# Fitting a minibinder to the loops and helices of THEM4

A surface rich in proline, glycine and methionine poses an awkward chemical problem: it offers few side chains for hydrogen bonding, and its loops may not hold one shape. A binder has to cover the nonpolar patches while accommodating the exposed backbone and scattered charges between them.

The target here was such a surface on the acyl-coenzyme A thioesterase THEM4 from Actinomadura soli, and the binder was a 70-residue minibinder. Every structure and outcome below reflects a computer prediction, not a laboratory measurement.

Target sequence: MPGMPMSKDGPPAFPAGEFTFGPVYEGPPSYAHGGVSALVLDQVLGMAAAATGTPGMTATLELRYRRPTPLRVPLLVEAKASRVEGRKVYAAGTIAAPDGRVTVEATAMFVMPQRFVTSQY

Starting binder sequence: MRLLWRSIIRRRDGSVAFELAYYRDGDRIRYRATLIDDDGRRTINTIDFEPLPDGKRWRILSITRERVDQ

Predicted complex (target, then binder):
Amino acid sequence: MPGMPMSKDGPPAFPAGEFTFGPVYEGPPSYAHGGVSALVLDQVLGMAAAATGTPGMTATLELRYRRPTPLRVPLLVEAKASRVEGRKVYAAGTIAAPDGRVTVEATAMFVMPQRFVTSQY
Amino acid sequence: MRLLWRSIIRRRDGSVAFELAYYRDGDRIRYRATLIDDDGRRTINTIDFEPLPDGKRWRILSITRERVDQ
């Protein structure tokens, strides 16, 4: 049986989205701060993990910064839940620049603590 | 704004520790993840987005994080 279904109006199970960093998020000159990229990926990977029907909290987040992420251009973020093991959900995702090159890669594991109880509707 | 889906994680005493929710307002969807610590402080993470014209991807309108006492 599939996990808890999203409503027909809900987002897809693995979000793919477009976003742009404004100048407030500058770290190195002309490029986004790496911490803000991590925040985006944590949130989007969490959304992909929750869509499996097993929501949880970030237990691990590993990032590989391949290239600087530019400001003021549309970026593509992609995320996918890769594996569900009981209370654990593994997810992976990327941010890519408009030329198609990945700037940041991420993997994460989300865990519903055994002592917590989930209600869904 | 209409609630589409919600998941609540509770502590053993029944208090809410974490809430995930999706809401809809027209073409826009709000994803909200709220962590509530033992002191009642809330950390609220919100993603607002809408569908792109291709019907396959989403435009992220904003990603915000705020901390609220009570």

All mutations were in the binder. Each variant was compared with the parent sequence, meaning the best design up to that point.

## The binder's strands across the site

The R11F, Y22G, I47W variant was predicted to bind worse and was dropped. In the parent sequence, binder Y22 lay against target M47 and binder I47 against target Q43, while binder R11 only grazed target F116. The variant could not be placed reliably on the target. Glycine removes packing and tends to destabilize a strand, and tryptophan needs room, but no single mutation could be blamed.

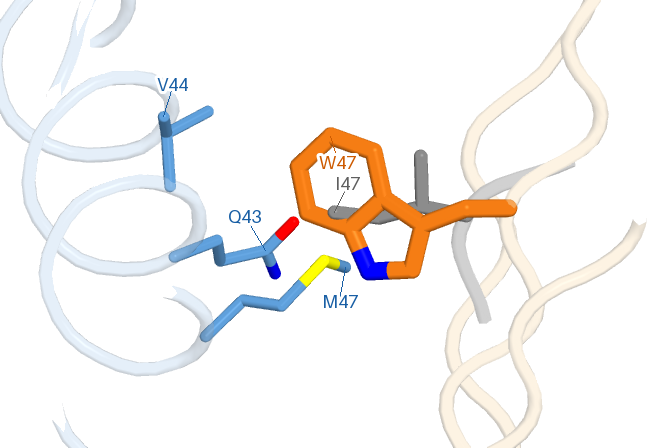
Binder I47W near target Q43, V44 and M47, with the old side chain gray, the new one orange and target residues blue. Here and below, any dashes link polar atoms that lie close in one sampled model; the text follows the consensus of the predictions, so the two can differ.

The S7R, L35W, R57V variant was judged better in predicted binding and became the parent sequence. Binder S7 had made only glancing contacts, whereas R7 reached target G53. On strand 3, binder L35 had touched target M57, and the broader W35 lay across target P55, G56 and F116. In a binder loop, V57 kept the old contact with target A16 and added L76.

The binder also shifted, bringing its F49 onto target F14 while its N45 and I47 stopped packing against target Q43 and its I63 left target V40. Indole rings suit proline and glycine surfaces, but the gain belonged to the three mutations together.

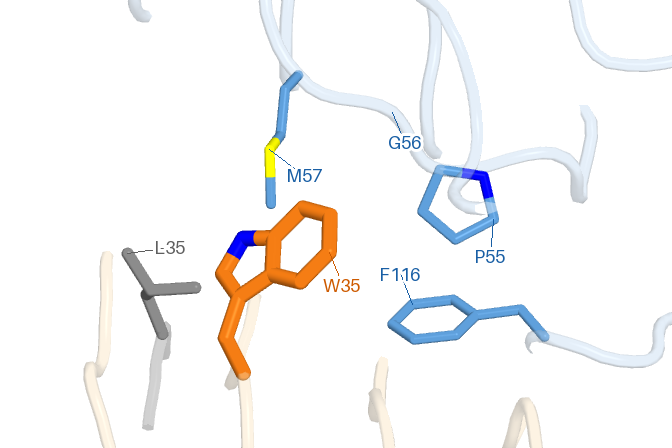
Binder L35W with target P55, G56, M57 and F116.

With F49W applied, predicted binding was maintained, so the parent sequence stayed. On strand 4, binder F49 had rested on target M4, F14 and P15. Tryptophan kept F14 and P15 but exchanged M4 for G17, and binder R7 lost target G53. In this setting the larger ring seemed to trade one contact for another.

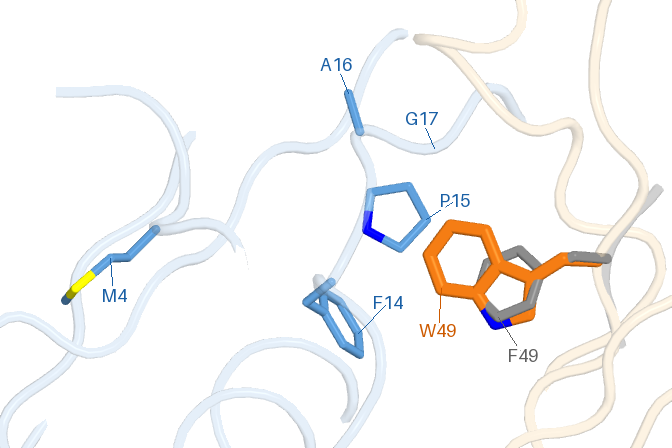
Binder F49W with target M4, F14, P15, A16 and G17.

Predicted affinity following R10E, R12Q and I63M turned out essentially unchanged, and the mutations were not kept. Binder positions 10 and 12 retained their backbone hydrogen bonds to target V117 and R115, respectively, as such bonds need no particular side chain. Binder Q12 added packing against target R115, and binder M63 extended from target Q43 to V40 and V44. Binder L20, however, lost target A50.

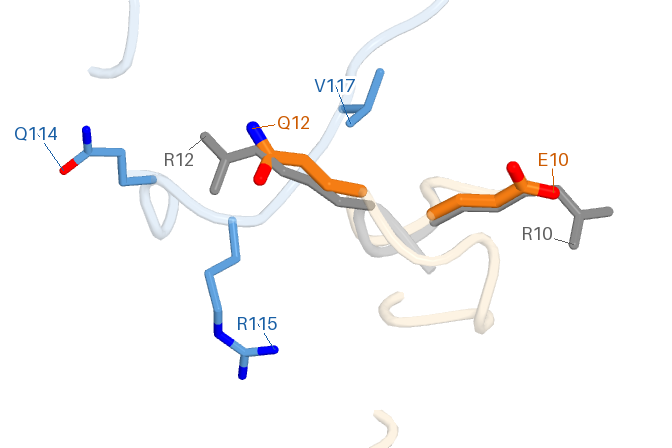
Binder R12Q and R10E with target Q114, R115 and V117.

## Around target M47, G53 and P55

Once Y31K was made, the modelled interaction was undermined, and the variant was discarded. On strand 3, binder Y31 had packed against target F14 and M47. Lysine kept M47 and formed a hydrogen bond to target Q43, but gave up F14. Elsewhere, binder N45 and I63 regained packing on target Q43 and V40, and binder R7 lost target G53. A new hydrogen bond probably could not repay the cost of bringing a charge into a nonpolar patch.

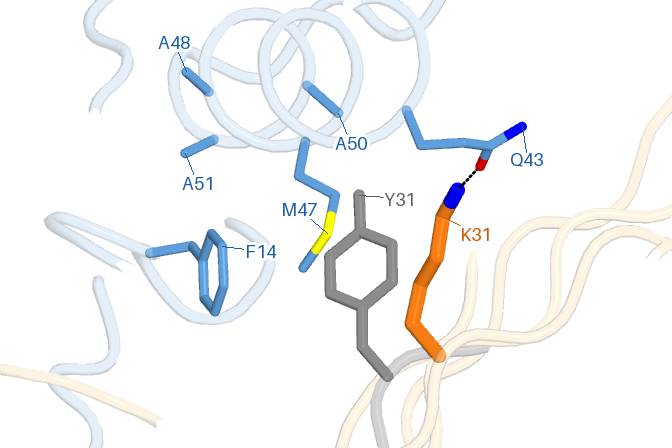
Binder Y31K with target F14, Q43, M47, A48, A50 and A51.

R7A was flagged as probably looser than the parent sequence and was rejected. Binder R7 had reached from strand 1 to target G53, while alanine made no lasting contact. The binder shifted, its W35 leaving target P55 and its F49 leaving target F14. New contacts, including binder I9 on target M112, did not compensate. The long arginine may have helped hold the binder where its aromatic rings fitted.

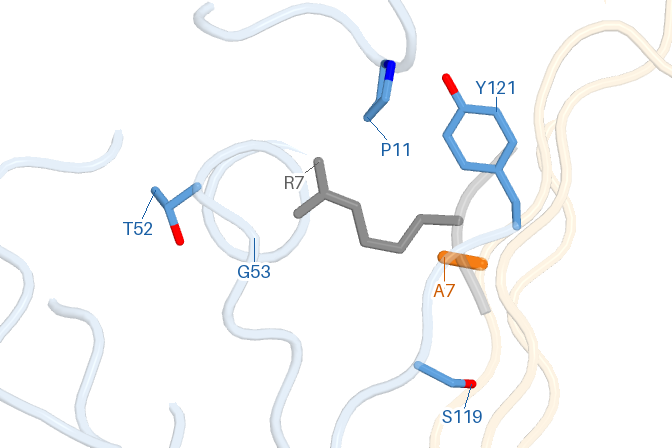
Binder R7A with target P11, T52, G53, S119 and Y121.

The F18M variant brought no predicted gain or loss and was set aside. On strand 2, binder F18 had covered target A50 and P55, and methionine kept only P55. Binder L20 moved from target A50 to P55, which binder W35 no longer touched, and binder R7 gained a hydrogen bond to the target G53 backbone. Neighboring side chains apparently could share this surface in more than one way.

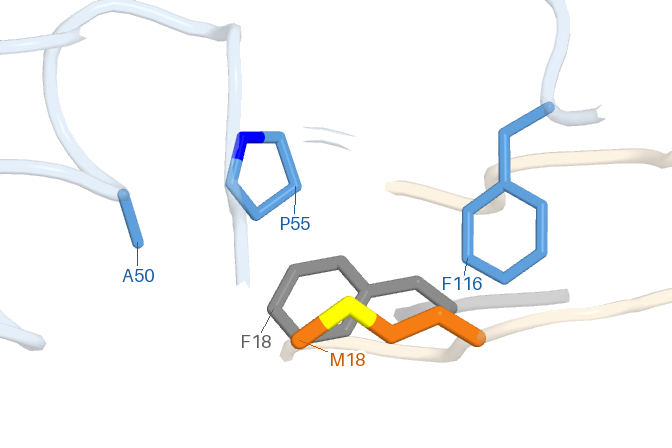
Binder F18M with target A50, P55 and F116.

## The loops at either end of the target

The R11H, N45K, K56Y variant was judged worse in predicted binding and was not adopted. Binder H11 packed against target R115, replacing a close approach of two positive charges. Binder K45, like the asparagine before it, hardly met target Q43, while binder Y56 gained a backbone hydrogen bond to target A16. Binder F18 gained target F116, and binder I29 lost target M4. These mostly attractive changes did not explain the decline.

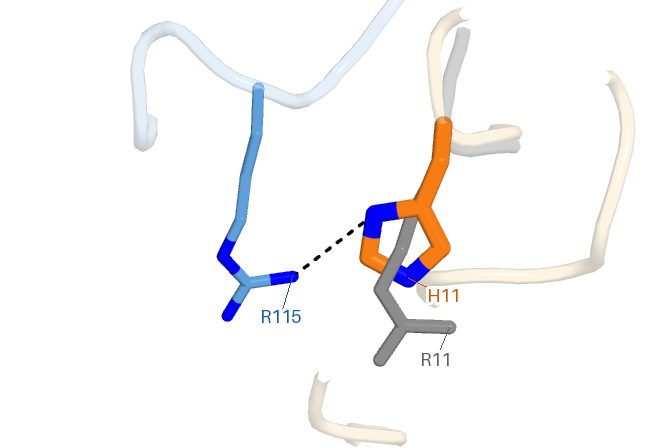
Binder R11H beside target R115.

With R12A, R24Y and L52V applied, predicted binding was reduced, so the parent sequence stood. Binder A12 lost the backbone hydrogen bond to target R115 and the packing on V117, and the shorter binder V52 drew back from target E18. Binder Y24 gained target P2, but binder R7 lost target G53. Glutamine had preserved the contacts at position 12, so side-chain length may have helped seat that loop, although neither substitution was tested alone.

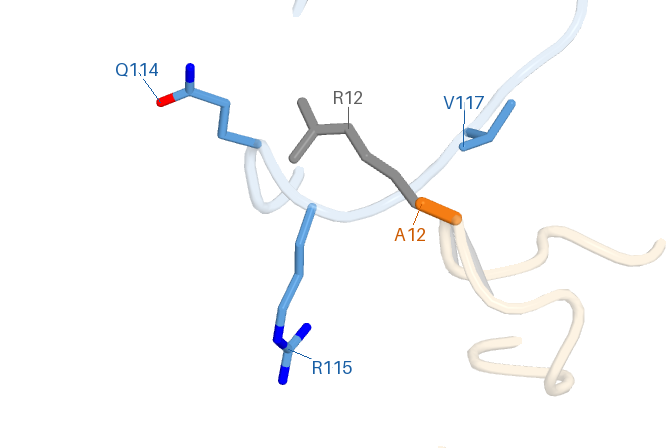
Binder R12A with target Q114, R115 and V117.

Predicted affinity following Y22F turned out lower, and tyrosine stayed. On strand 2, binder Y22 had touched target M4 and P12, whereas phenylalanine touched only P12. The missing hydroxyl may have supplied reach or favored a useful ring position, since no hydrogen bond to the target was evident.

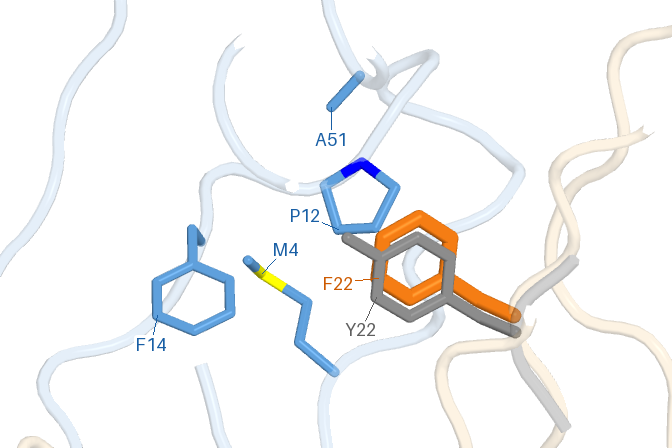
Binder Y22F with target M4, P12, F14 and A51.

Once V57M was made, the modelled interaction was severely undermined, and the variant was dropped. Binder V57 had sat against target A16 and L76, but with methionine no dependable binding arrangement emerged. Both residues are nonpolar, so valine's compact, branched shape may have mattered. Length alone was an incomplete explanation, because the starting design had docked with arginine here.

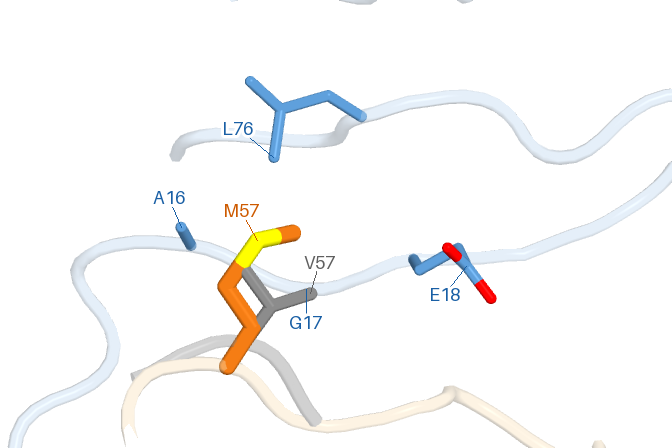
Binder V57M with target A16, G17, E18 and L76.

## The nonpolar patches at target F116 and F14

A17W was flagged as probably looser than the parent sequence and was not kept. On strand 2, binder A17 had touched target F116. Tryptophan kept that contact and added target M57 and P113, but binder W35 lost F116. The two large rings seemingly competed for the same surface.

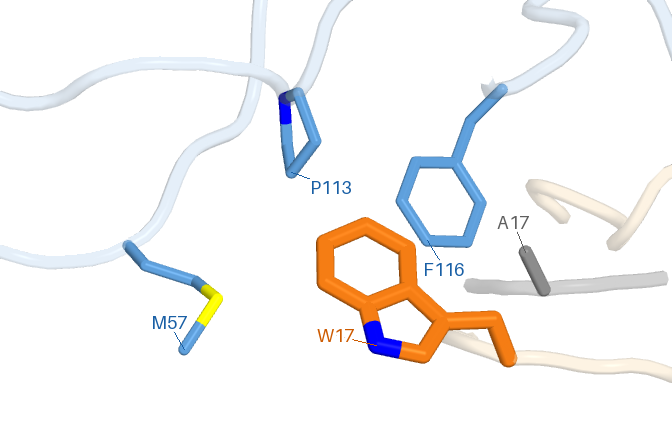
Binder A17W with target M57, P113 and F116.

The Y31M variant was predicted to bind better and became the parent sequence. Binder M31 touched target F14 and M47, just as tyrosine had, while binder L20 lost target A50 and binder I60 lost target F19. The contacts alone did not account for the gain. Methionine, flexible like lysine but uncharged, may have fitted this nonpolar space more comfortably than either lysine or a rigid ring.

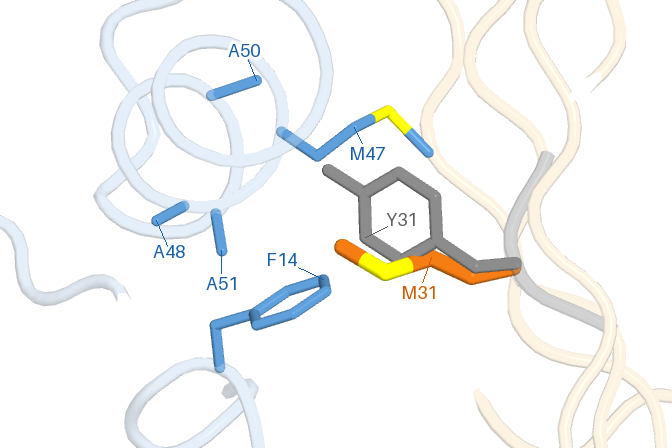
Binder Y31M with target F14, M47, A48, A50 and A51.

The W35R variant was judged worse in predicted binding and was rejected. Binder W35 had covered target P55, G56 and F116, whereas arginine found no stable partner. Binder R12 also lost its backbone hydrogen bond to target R115, although binder L20 and I60 recovered target A50 and F19. This single mutation suggested that the patch preferred a broad nonpolar face to a flexible, charged chain.

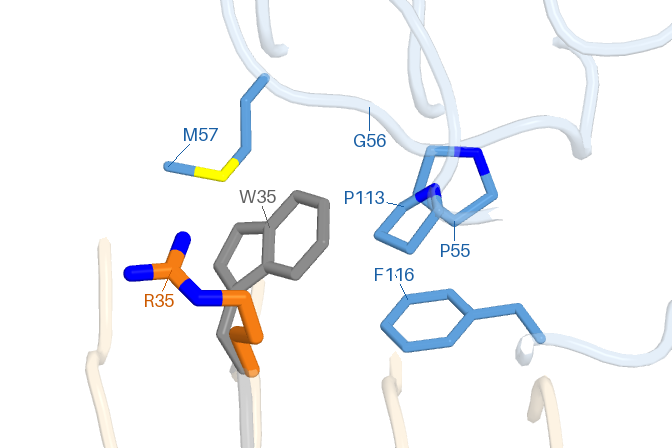
Binder W35R with target P55, G56, M57, P113 and F116.

## The surface around target M4 and P15

With R7I, Y22N and W58L applied, predicted binding was sharply reduced, and the parent sequence was retained. Binder I7 packed on target P11, A51 and G53, more than arginine did in this parent. However, binder N22 lost the tyrosine's contacts with target M4 and P11. On strand 5, binder L58 kept target P15 and the backbone hydrogen bonds to A16 and E18, but lost G3 and M4.

Binder W5 and I29 also left target G10 and M4, and the backbone bond between binder R12 and target R115 broke. Uncovering the target's N-terminal segment was a plausible cause, though the three effects could not be separated.

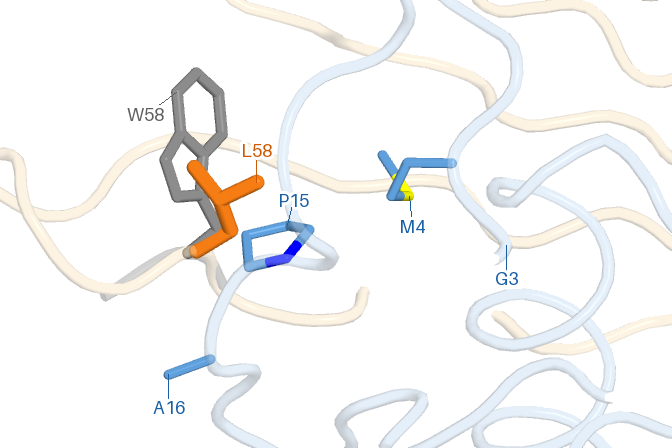
Binder W58L with target G3, M4, P15 and A16.

Predicted affinity following F49W, now made alongside binder M31, turned out far higher, and the mutation was kept. This time binder W49 retained target M4 as well as F14 and P15. Binder M31 gained target P15, while binder I47 lost target F14. The same mutation had been neutral with tyrosine at position 31, the only difference between the two parents. Methionine may have left room for the larger ring to settle against the target loop.

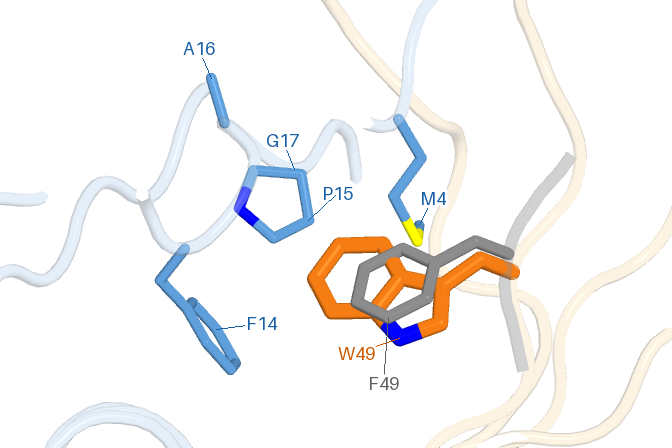
Binder F49W with target M4, F14, P15, A16 and G17.

## What this target wants from a binder

The best design carried S7R, Y31M, L35W, F49W and R57V. It was predicted to bind far better than the starting design, with a confidently modelled interface.

Final binder sequence: MRLLWRRIIRRRDGSVAFELAYYRDGDRIRMRATWIDDDGRRTINTIDWEPLPDGKVWRILSITRERVDQ

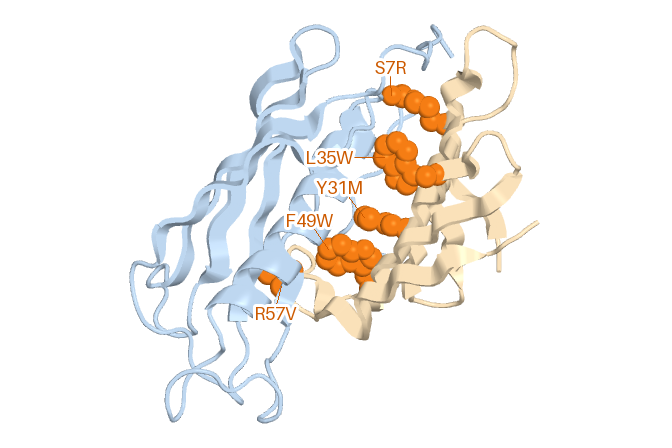
The whole final complex, with the target pale blue, the binder pale orange and side chains that differ from the start shown as orange spheres.

The predictions favored nonpolar cover over two patches. Around target M4, F14, P15 and M47, they favored flexible methionine at binder position 31 paired with tryptophan at 49, with binder Y22 and W58 also lying against the target's N-terminal segment. Around target P55, G56 and F116, they favored tryptophan at binder position 35 and a small neighbor at 17.

At the margins, they preferred arginine to alanine at binder position 7, near target T52 and G53, and compact valine at 57, against target A16 and L76. Backbone hydrogen bonds joined binder R10 and R12 to target V117 and R115, and binder W58 and I60 to target A16 and E18. Binder D38 and R59 formed salt bridges with target R115 and E18, though neither was tested by mutation.

The predictions disfavored positive charge at binder positions 31 and 35, tryptophan at 17, methionine at 57 and removal of the hydroxyl at 22. Added contacts did not reliably improve predicted binding, and the value of a large side chain depended on the other binder residues sharing its patch.